Scientist: A tryptophan sits at the heart of this site on ZHER2 Affibody, an engineered protein derived from Staphylococcus aureus. The binder is a nanobody, and both chains are numbered sequentially.

Target: MGSSHHHHHHLQVDNKFNKEMRNAYWEIALLPNLNNQQKRAFIRSLYDDPSQSANLLAEAKKLNDAQAPK

Starting binder: AVQLQASGGGFVQPGGSLRLSCAASGFTSSIEVMGWFRQAPGKEREFVSAIYWSDGDTYYADSVKGRFTISRDNSKNTVYLQMNSLRAEDTATYYCAAGLLRPFLLDPEELYWGQGTQVTVSS

Here is the predicted structure of the unmutated complex.
């Protein structure tokens, strides 16, 4: 995923893949108890291996719960 | 030049409604996502709502769910924010934003921003 920004094609978009990834992105991004650096790290991992989206989301939620105010 | 023009702000009593509009022009690439942020005096800018152009899916901050509805005009690069059951804490400057790429919430420097429109809910 390095510096490449090849995000869209003229004729075809994989909406199924993009939608699942987008939903995981938004769930992680809206978690209230993660800072932006933590959110970016999970989202980077999501883009690096989209097949892990459910596991990454579960890990992000676990960390979010652990960092909740007492 | 790329422009986002937001309108529809104003003064309203608690429990009232307003509808914001944001029209985008000057884009040479397809807009992927448009949405709204707001900033109250002394607070950081916060996410309100977004809508994706390809499928119309919507996302909302918890503080506005059930009261605000984002929508779009499929024939134009225009989004609307219907704000119902307004409260004093909704008082803020509302900013429209557009993204051409996937990150919307975490990378505000990669978004195009409009001028703000003021919403004031009298308490």
């Amino acid at each position: 995923m390095g510096s490449s920004h090849h995000h869209h094609h003229h004729l075809q978009v994989d909406n199924k893949f993009n939608k699942e990834m987008r939903n995981a992105y938004w769930e992680i991004a809206l978690l209230p108890n993660l800072n932006n650096q933590q959110k970016r790290a999970f989202i980077r991992s999501l883009y690096d291996d989209p097949s892990q989206s459910a596991n990454l989301l579960a890990e992000a939620k676990k960390l979010n719960d652990a960092q909740a105010p007492k | 030049a790329v422009q986002l023009q937001a309108s529809g702000g104003g003064f309203v009593q608690p429990g009232g409604s307003l509808r914001l509009s944001c029209a985008a022009s000057g884009f040479t690439s397809s807009i992927e996502v448009m949405g709204w942020f707001r900033q109250a005096p002394g607070k950081e800018r916060e996410f309100v709502s977004a809508i994706y152009w390809s499928d119309g899916d919507t996302y909302y901050a918890d503080s506005v769910k059930g009261r605000f509805t984002i929508s779009r005009d499929n024939s134009k690069n225009t989004v609307y924010l219907q704000m119902n059951s307004l409260r004093a804490e909704d008082t803020a400057t509302y900013y429209c934003a557009a993204g051409l790429l996937r990150p919307f919430l975490l990378d505000p420097e990669e978004l195009y921003w409009g001028q703000g429109t003021q919403v004031t809910v009298s308490s």

Colleague: Every structure and outcome here is computed rather than measured. Initially, the binder's framework Phe47 and its CDR2 and CDR3 loops surround target Trp26.

Scientist: The first step is Y52E/Y59L. Both CDR2 tyrosines touch target Arg22 and Trp26, and Tyr59 hydrogen-bonds to target Asn23. I can only afford improvements. Does this qualify?

Colleague: It doesn't; predicted binding falls sharply, and no reliable pose emerges. Losing aromatic cover around target Trp26 may explain it, but neither edit is isolated.

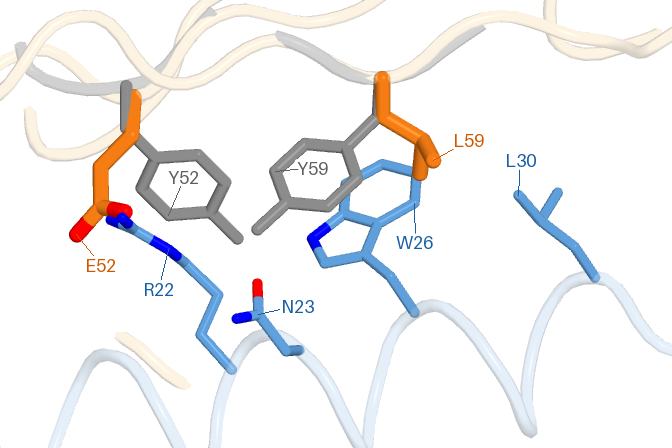
Y52E/Y59L is laid onto the earlier pose, with old side chains gray, new ones orange, and target Arg22, Asn23, Trp26 and Leu30 blue. Only one of the repeated predictions is pictured each time, with dashes for its possible hydrogen bonds; the text goes by what most predictions agree on, which may be fewer bonds.

Scientist: What happens with L100Q? That CDR3 leucine has no lasting target contact.

Colleague: Predicted binding improves, making this the best design so far. Gln100 has no lasting contact either, but neighboring Leu101 gains packing against target Arg22 and a backbone hydrogen bond to Tyr25. Binder Val33 replaces Tyr52 against target Trp26. Glutamine may help indirectly, by changing how the loop settles.

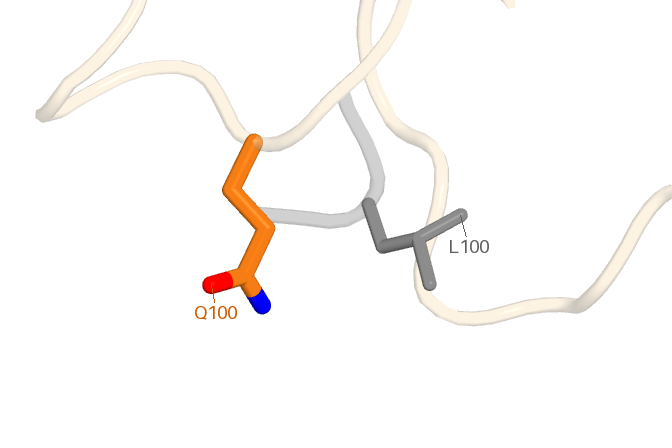
L100Q is shown with no target residue close enough to draw.

Scientist: Keeping L100Q, is D55H likely to hurt? Asp55 in CDR2 forms a salt bridge with target Arg22.

Colleague: Yes, it is predicted to hurt. Histidine only grazes that arginine, so the lost charge pairing is the likely cost.

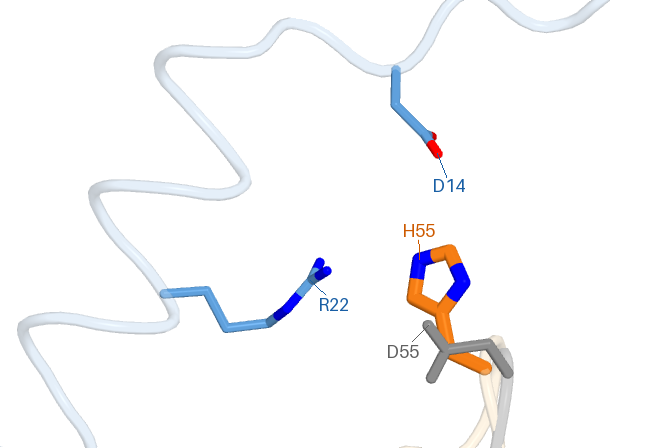
D55H is shown near target Asp14 and Arg22, with the old binder laid onto the new pose.

Scientist: Might L105F bind more poorly? Leu105 in CDR3 nestles against target Tyr25, Trp26, Ala29 and Leu30.

Colleague: Yes, poorer binding is expected. Phenylalanine adds a backbone hydrogen bond to target Arg40 but stops packing against Tyr25 and Leu30. Its flat ring may fit this helical surface less snugly.

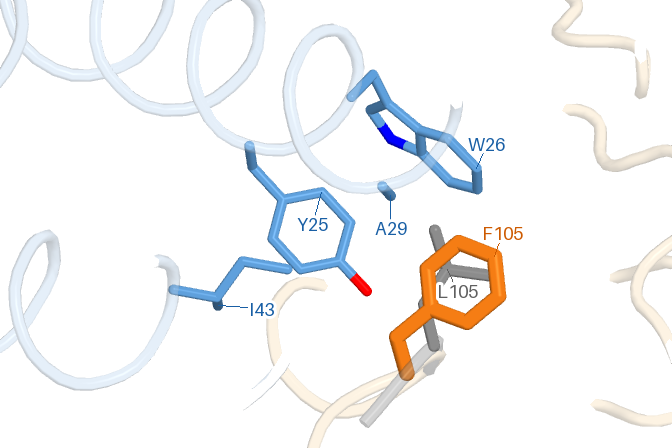
L105F is shown near target Tyr25, Trp26, Ala29 and Ile43, with the old binder laid onto the new pose.

Scientist: Binder Leu106 lies against target Lys39, Arg40 and Ile43, with a backbone hydrogen bond to Arg40. Does L106P qualify as an improvement?

Colleague: It doesn't; modelled binding goes down. Proline keeps only the Arg40 packing, the pose shifts, and binder Leu101 loses the contacts it gained. Proline's constrained backbone probably reshapes the loop.

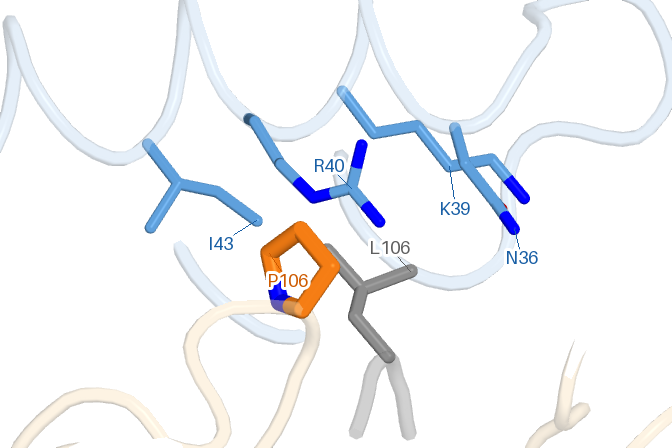
L106P appears beside target Asn36, Lys39, Arg40 and Ile43.

Scientist: What happens with D107T? That CDR3 aspartate makes a salt bridge with target Arg40.

Colleague: Predicted binding deteriorates. Threonine holds no persistent contact, presumably because it lacks the charge to attract the arginine.

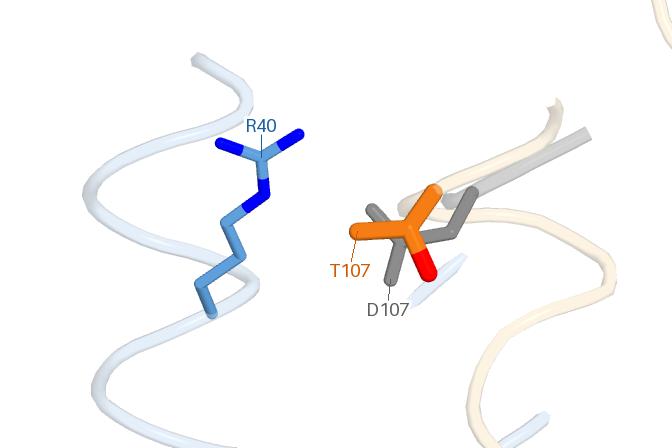
D107T appears beside target Arg40.

Scientist: Is D57Q likely to hurt? Asp57 in CDR2 forms salt bridges with target Lys19 and Arg22.

Colleague: Yes, the computed interaction weakens. Glutamine merely brushes Arg22, suggesting that polarity cannot substitute for negative charge here.

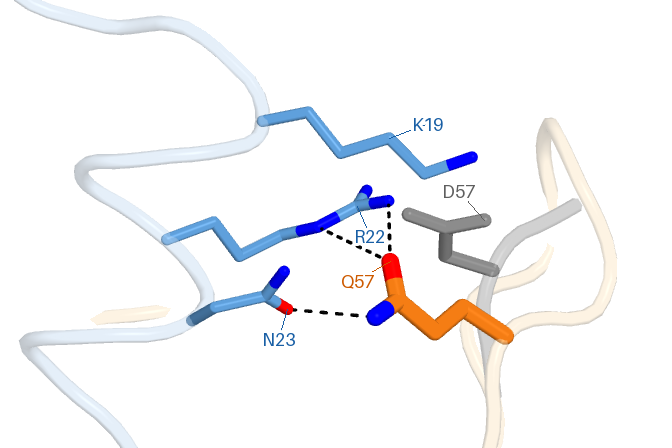
D57Q appears beside target Lys19, Arg22 and Asn23.

Scientist: Might P103D/L106E bind more poorly? In CDR3, Pro103 grazes target Tyr25, while Leu106 covers target Lys39, Arg40 and Ile43.

Colleague: Yes, weaker binding is expected. Asp103 has no stable contact, Glu106 retains only target Ile43, and binder Asp107 loses its salt bridge. This basic patch may prefer a nonpolar partner along its side-chain stems, though the edits aren't separated.

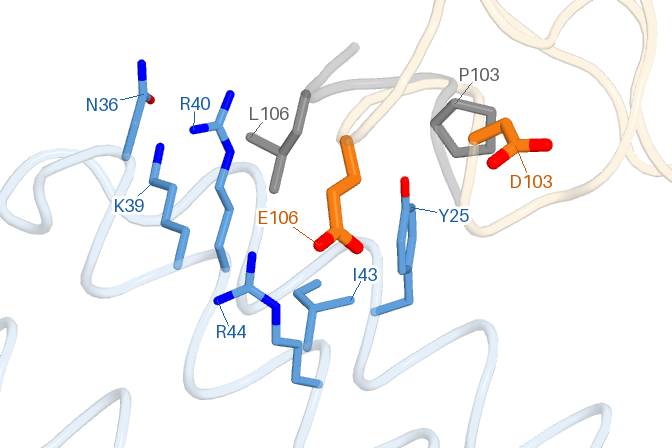
P103D/L106E is shown with target residues including Tyr25, Lys39, Arg40 and Ile43.

Scientist: L105K/L106I replaces the binder leucines facing target Trp26 and Ile43, respectively. Is it worth my budget?

Colleague: It isn't; predicted binding drops steeply, with no dependable pose. Lysine's charge in a hydrophobic patch is a plausible cause, but isoleucine's different branching could contribute.

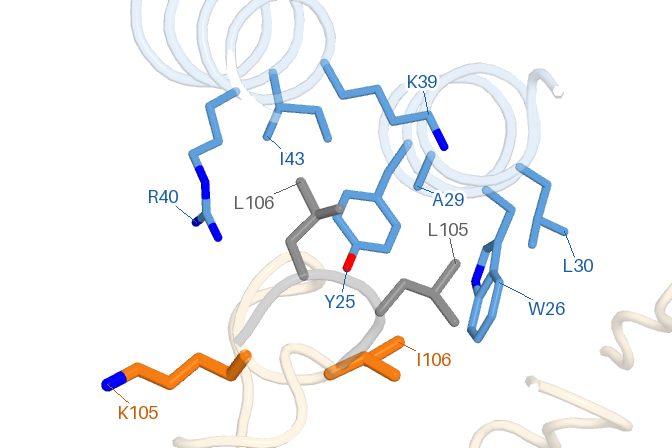
L105K/L106I is laid onto the earlier pose, near target residues including Tyr25, Trp26, Arg40 and Ile43.

Scientist: What happens with Y52D/D55S? Binder Tyr52 leans on target Arg22, and binder Asp55 pairs with its charge.

Colleague: Predicted binding stays about level, so the edits aren't kept. Asp52 now bridges to that arginine, while Ser55 disengages and binder Asp57 loses its bridge to it. The relocated acid may offset those losses.

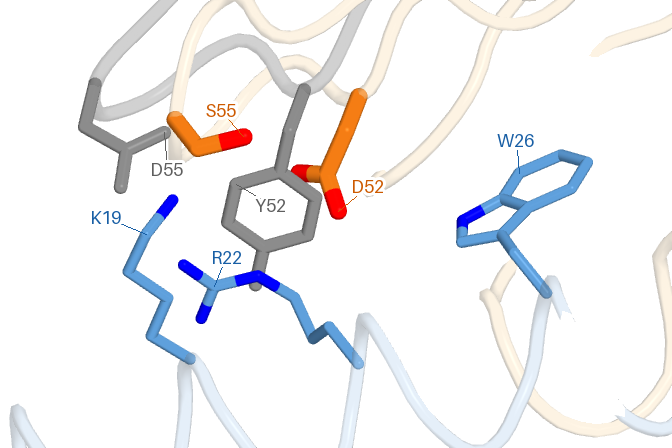
Y52D/D55S appears beside target Lys19, Arg22 and Trp26.

Scientist: Is D57G/R102M likely to hurt? Binder Asp57 pairs with target Lys19 and Arg22. Arg102 in CDR3 rests on target Tyr47 and makes a backbone hydrogen bond to Tyr25.

Colleague: Yes, it is expected to hurt. Met102 preserves those contacts and adds target Ile43, but Gly57 loses both salt bridges. The missing acid is the likelier cause, given D57Q, though methionine may share the blame.

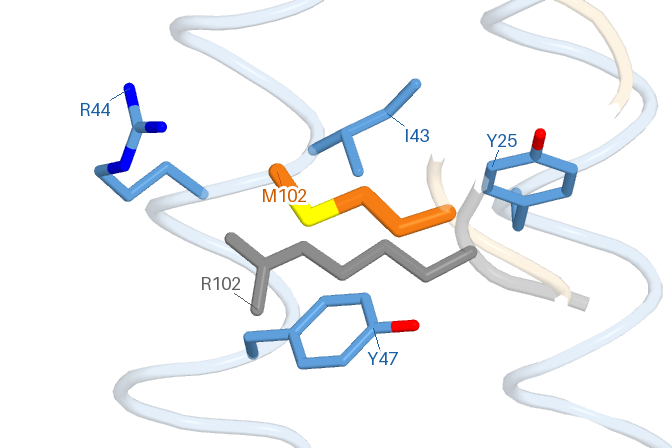
R102M appears beside target Tyr25, Ile43, Arg44 and Tyr47.

Scientist: Might R102S alone, shortening that side chain on target Tyr47, bind more poorly?

Colleague: Yes, poorer binding is predicted. The backbone bond survives, but the Tyr47 packing goes, and binder Leu106 comes off target Ile43. Serine is probably too short.

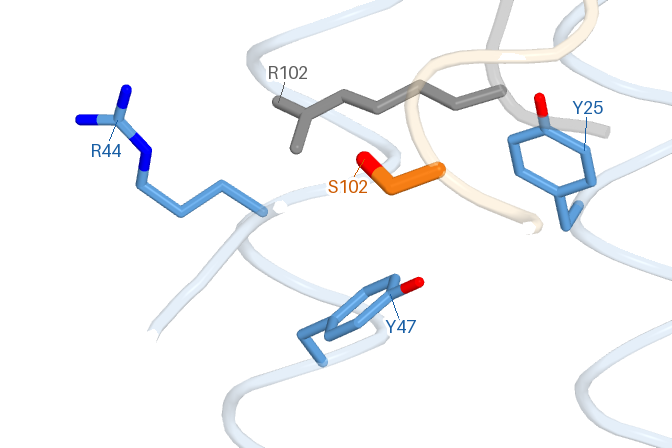
R102S appears beside target Tyr25, Arg44 and Tyr47.

Scientist: Phe104 in CDR3 sits against target Trp26. Does F104L qualify as a gain?

Colleague: It doesn't; computed binding declines. Leucine still reaches the tryptophan, but binder Val33 and Leu105 lose it, and binder Arg102 loses its bond to target Tyr25. New polar contacts to target Asn36 and Lys19 apparently don't compensate. The ring may organize its neighbors.

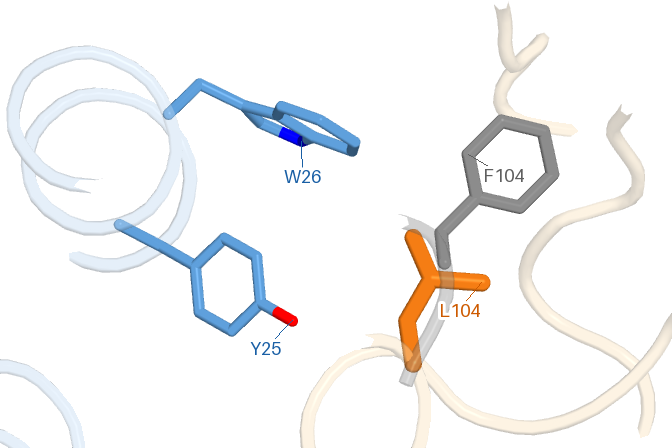
F104L appears beside target Tyr25 and Trp26.

Scientist: What happens with Y52S/P103D? Binder Tyr52 lies against target Arg22, and binder Pro103 skims target Tyr25.

Colleague: Predicted binding improves, and this becomes the best design so far. Ser52 only brushes the arginine and Asp103 has no lasting contact, so their own contacts don't explain it. Binder Asp55 gains a bridge to target Lys19, and binder Leu105 gains target Lys39 and a backbone bond to Arg40. Other contacts disappear, including binder Asp57's bridge to target Arg22. The loops may settle differently, but neither edit can take sole credit.

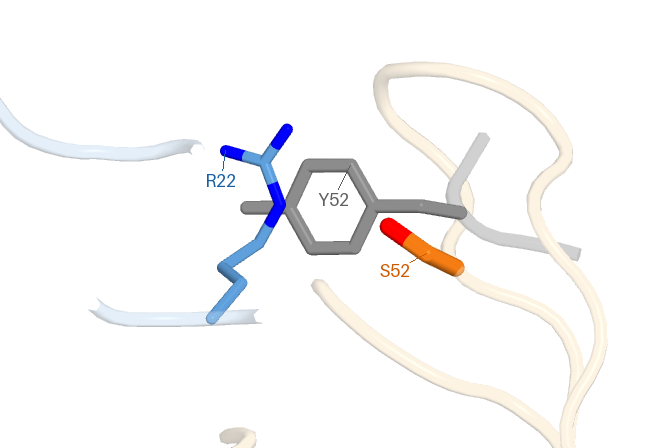
Y52S appears beside target Arg22.

Scientist: On that design, is S52V/R102W likely to hurt? Binder Ser52 grazes target Arg22, and binder Arg102 meets target Tyr47 through packing and a backbone hydrogen bond.

Colleague: Yes, predicted binding suffers badly. Val52 presses against target Arg22, and Trp102 against target Ile43 and Tyr47, without that bond. Binder Leu105 loses target Arg40, and binder Asp55 loses target Lys19. The bulky tryptophan may displace CDR3, though valine could also matter.

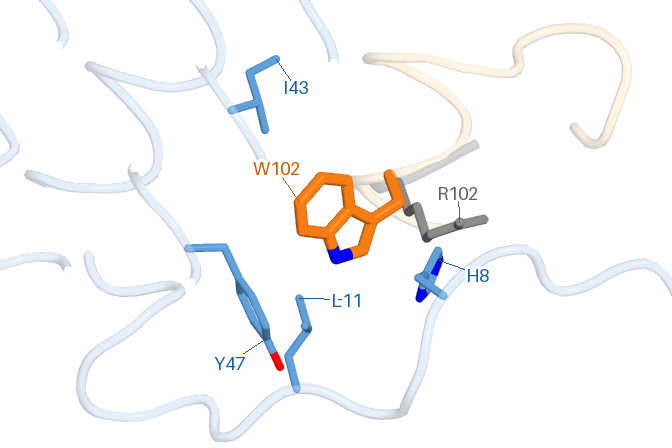
R102W is shown near target His8, Leu11, Ile43 and Tyr47, with the old binder laid onto the new pose.

Scientist: Might S54Q bind more poorly? Ser54 in CDR2 just reaches target Arg22.

Colleague: No; similar binding is expected, and the edit isn't kept. Glutamine finds no steady partner, suggesting this position contributes little.

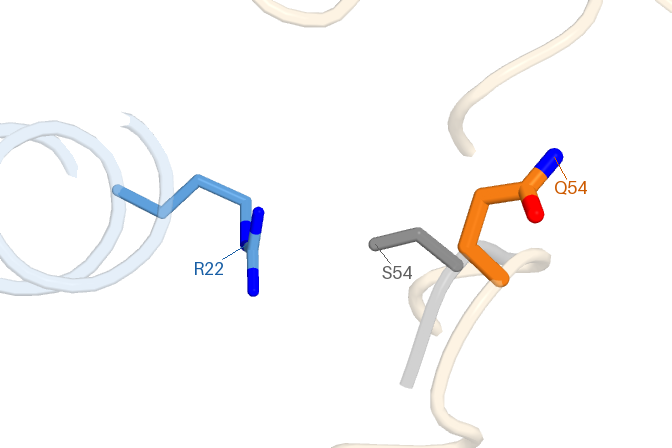
S54Q appears beside target Arg22.

Scientist: Which design is best overall?

Colleague: Y52S/L100Q/P103D is predicted to bind far better than the start, with moderate confidence in its modelled interface.

Final binder: AVQLQASGGGFVQPGGSLRLSCAASGFTSSIEVMGWFRQAPGKEREFVSAISWSDGDTYYADSVKGRFTISRDNSKNTVYLQMNSLRAEDTATYYCAAGQLRDFLLDPEELYWGQGTQVTVSS

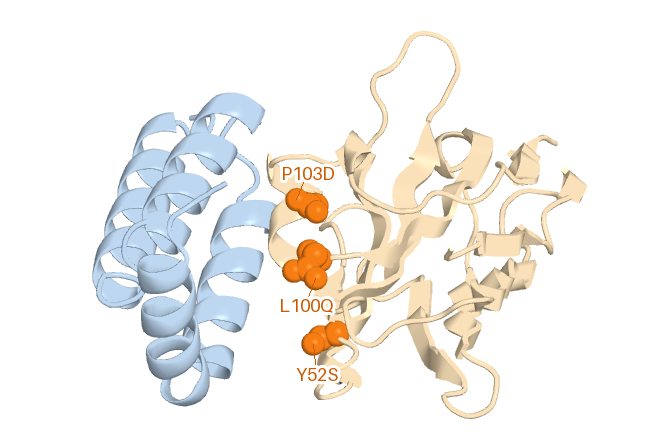
The final complex shows the target in pale blue and the binder in pale orange, with the Y52S/L100Q/P103D side chains as orange spheres.

Scientist: What does this target want from a binder?

Colleague: The predictions favor hydrophobic cover for target Trp26, supplied by binder Phe47, Ala50, Tyr59 and Leu101, and acids at binder 55 and 57 facing target Lys19 and Arg22. In CDR3, they favor leucines at 105 and 106, which end up against target Arg40 and Ile43, arginine at 102 against target Tyr47, and backbone hydrogen bonds to target Tyr25. Binder Phe104 and Asp107 look worth keeping, although they aren't among the final contacts.

The predicted gains come with polar residues at binder 52, 100 and 103, which hardly touch the target. The predictions argue against removing an interface acid without a replacement, putting charge at 105 or 106, or trading either leucine for a ring.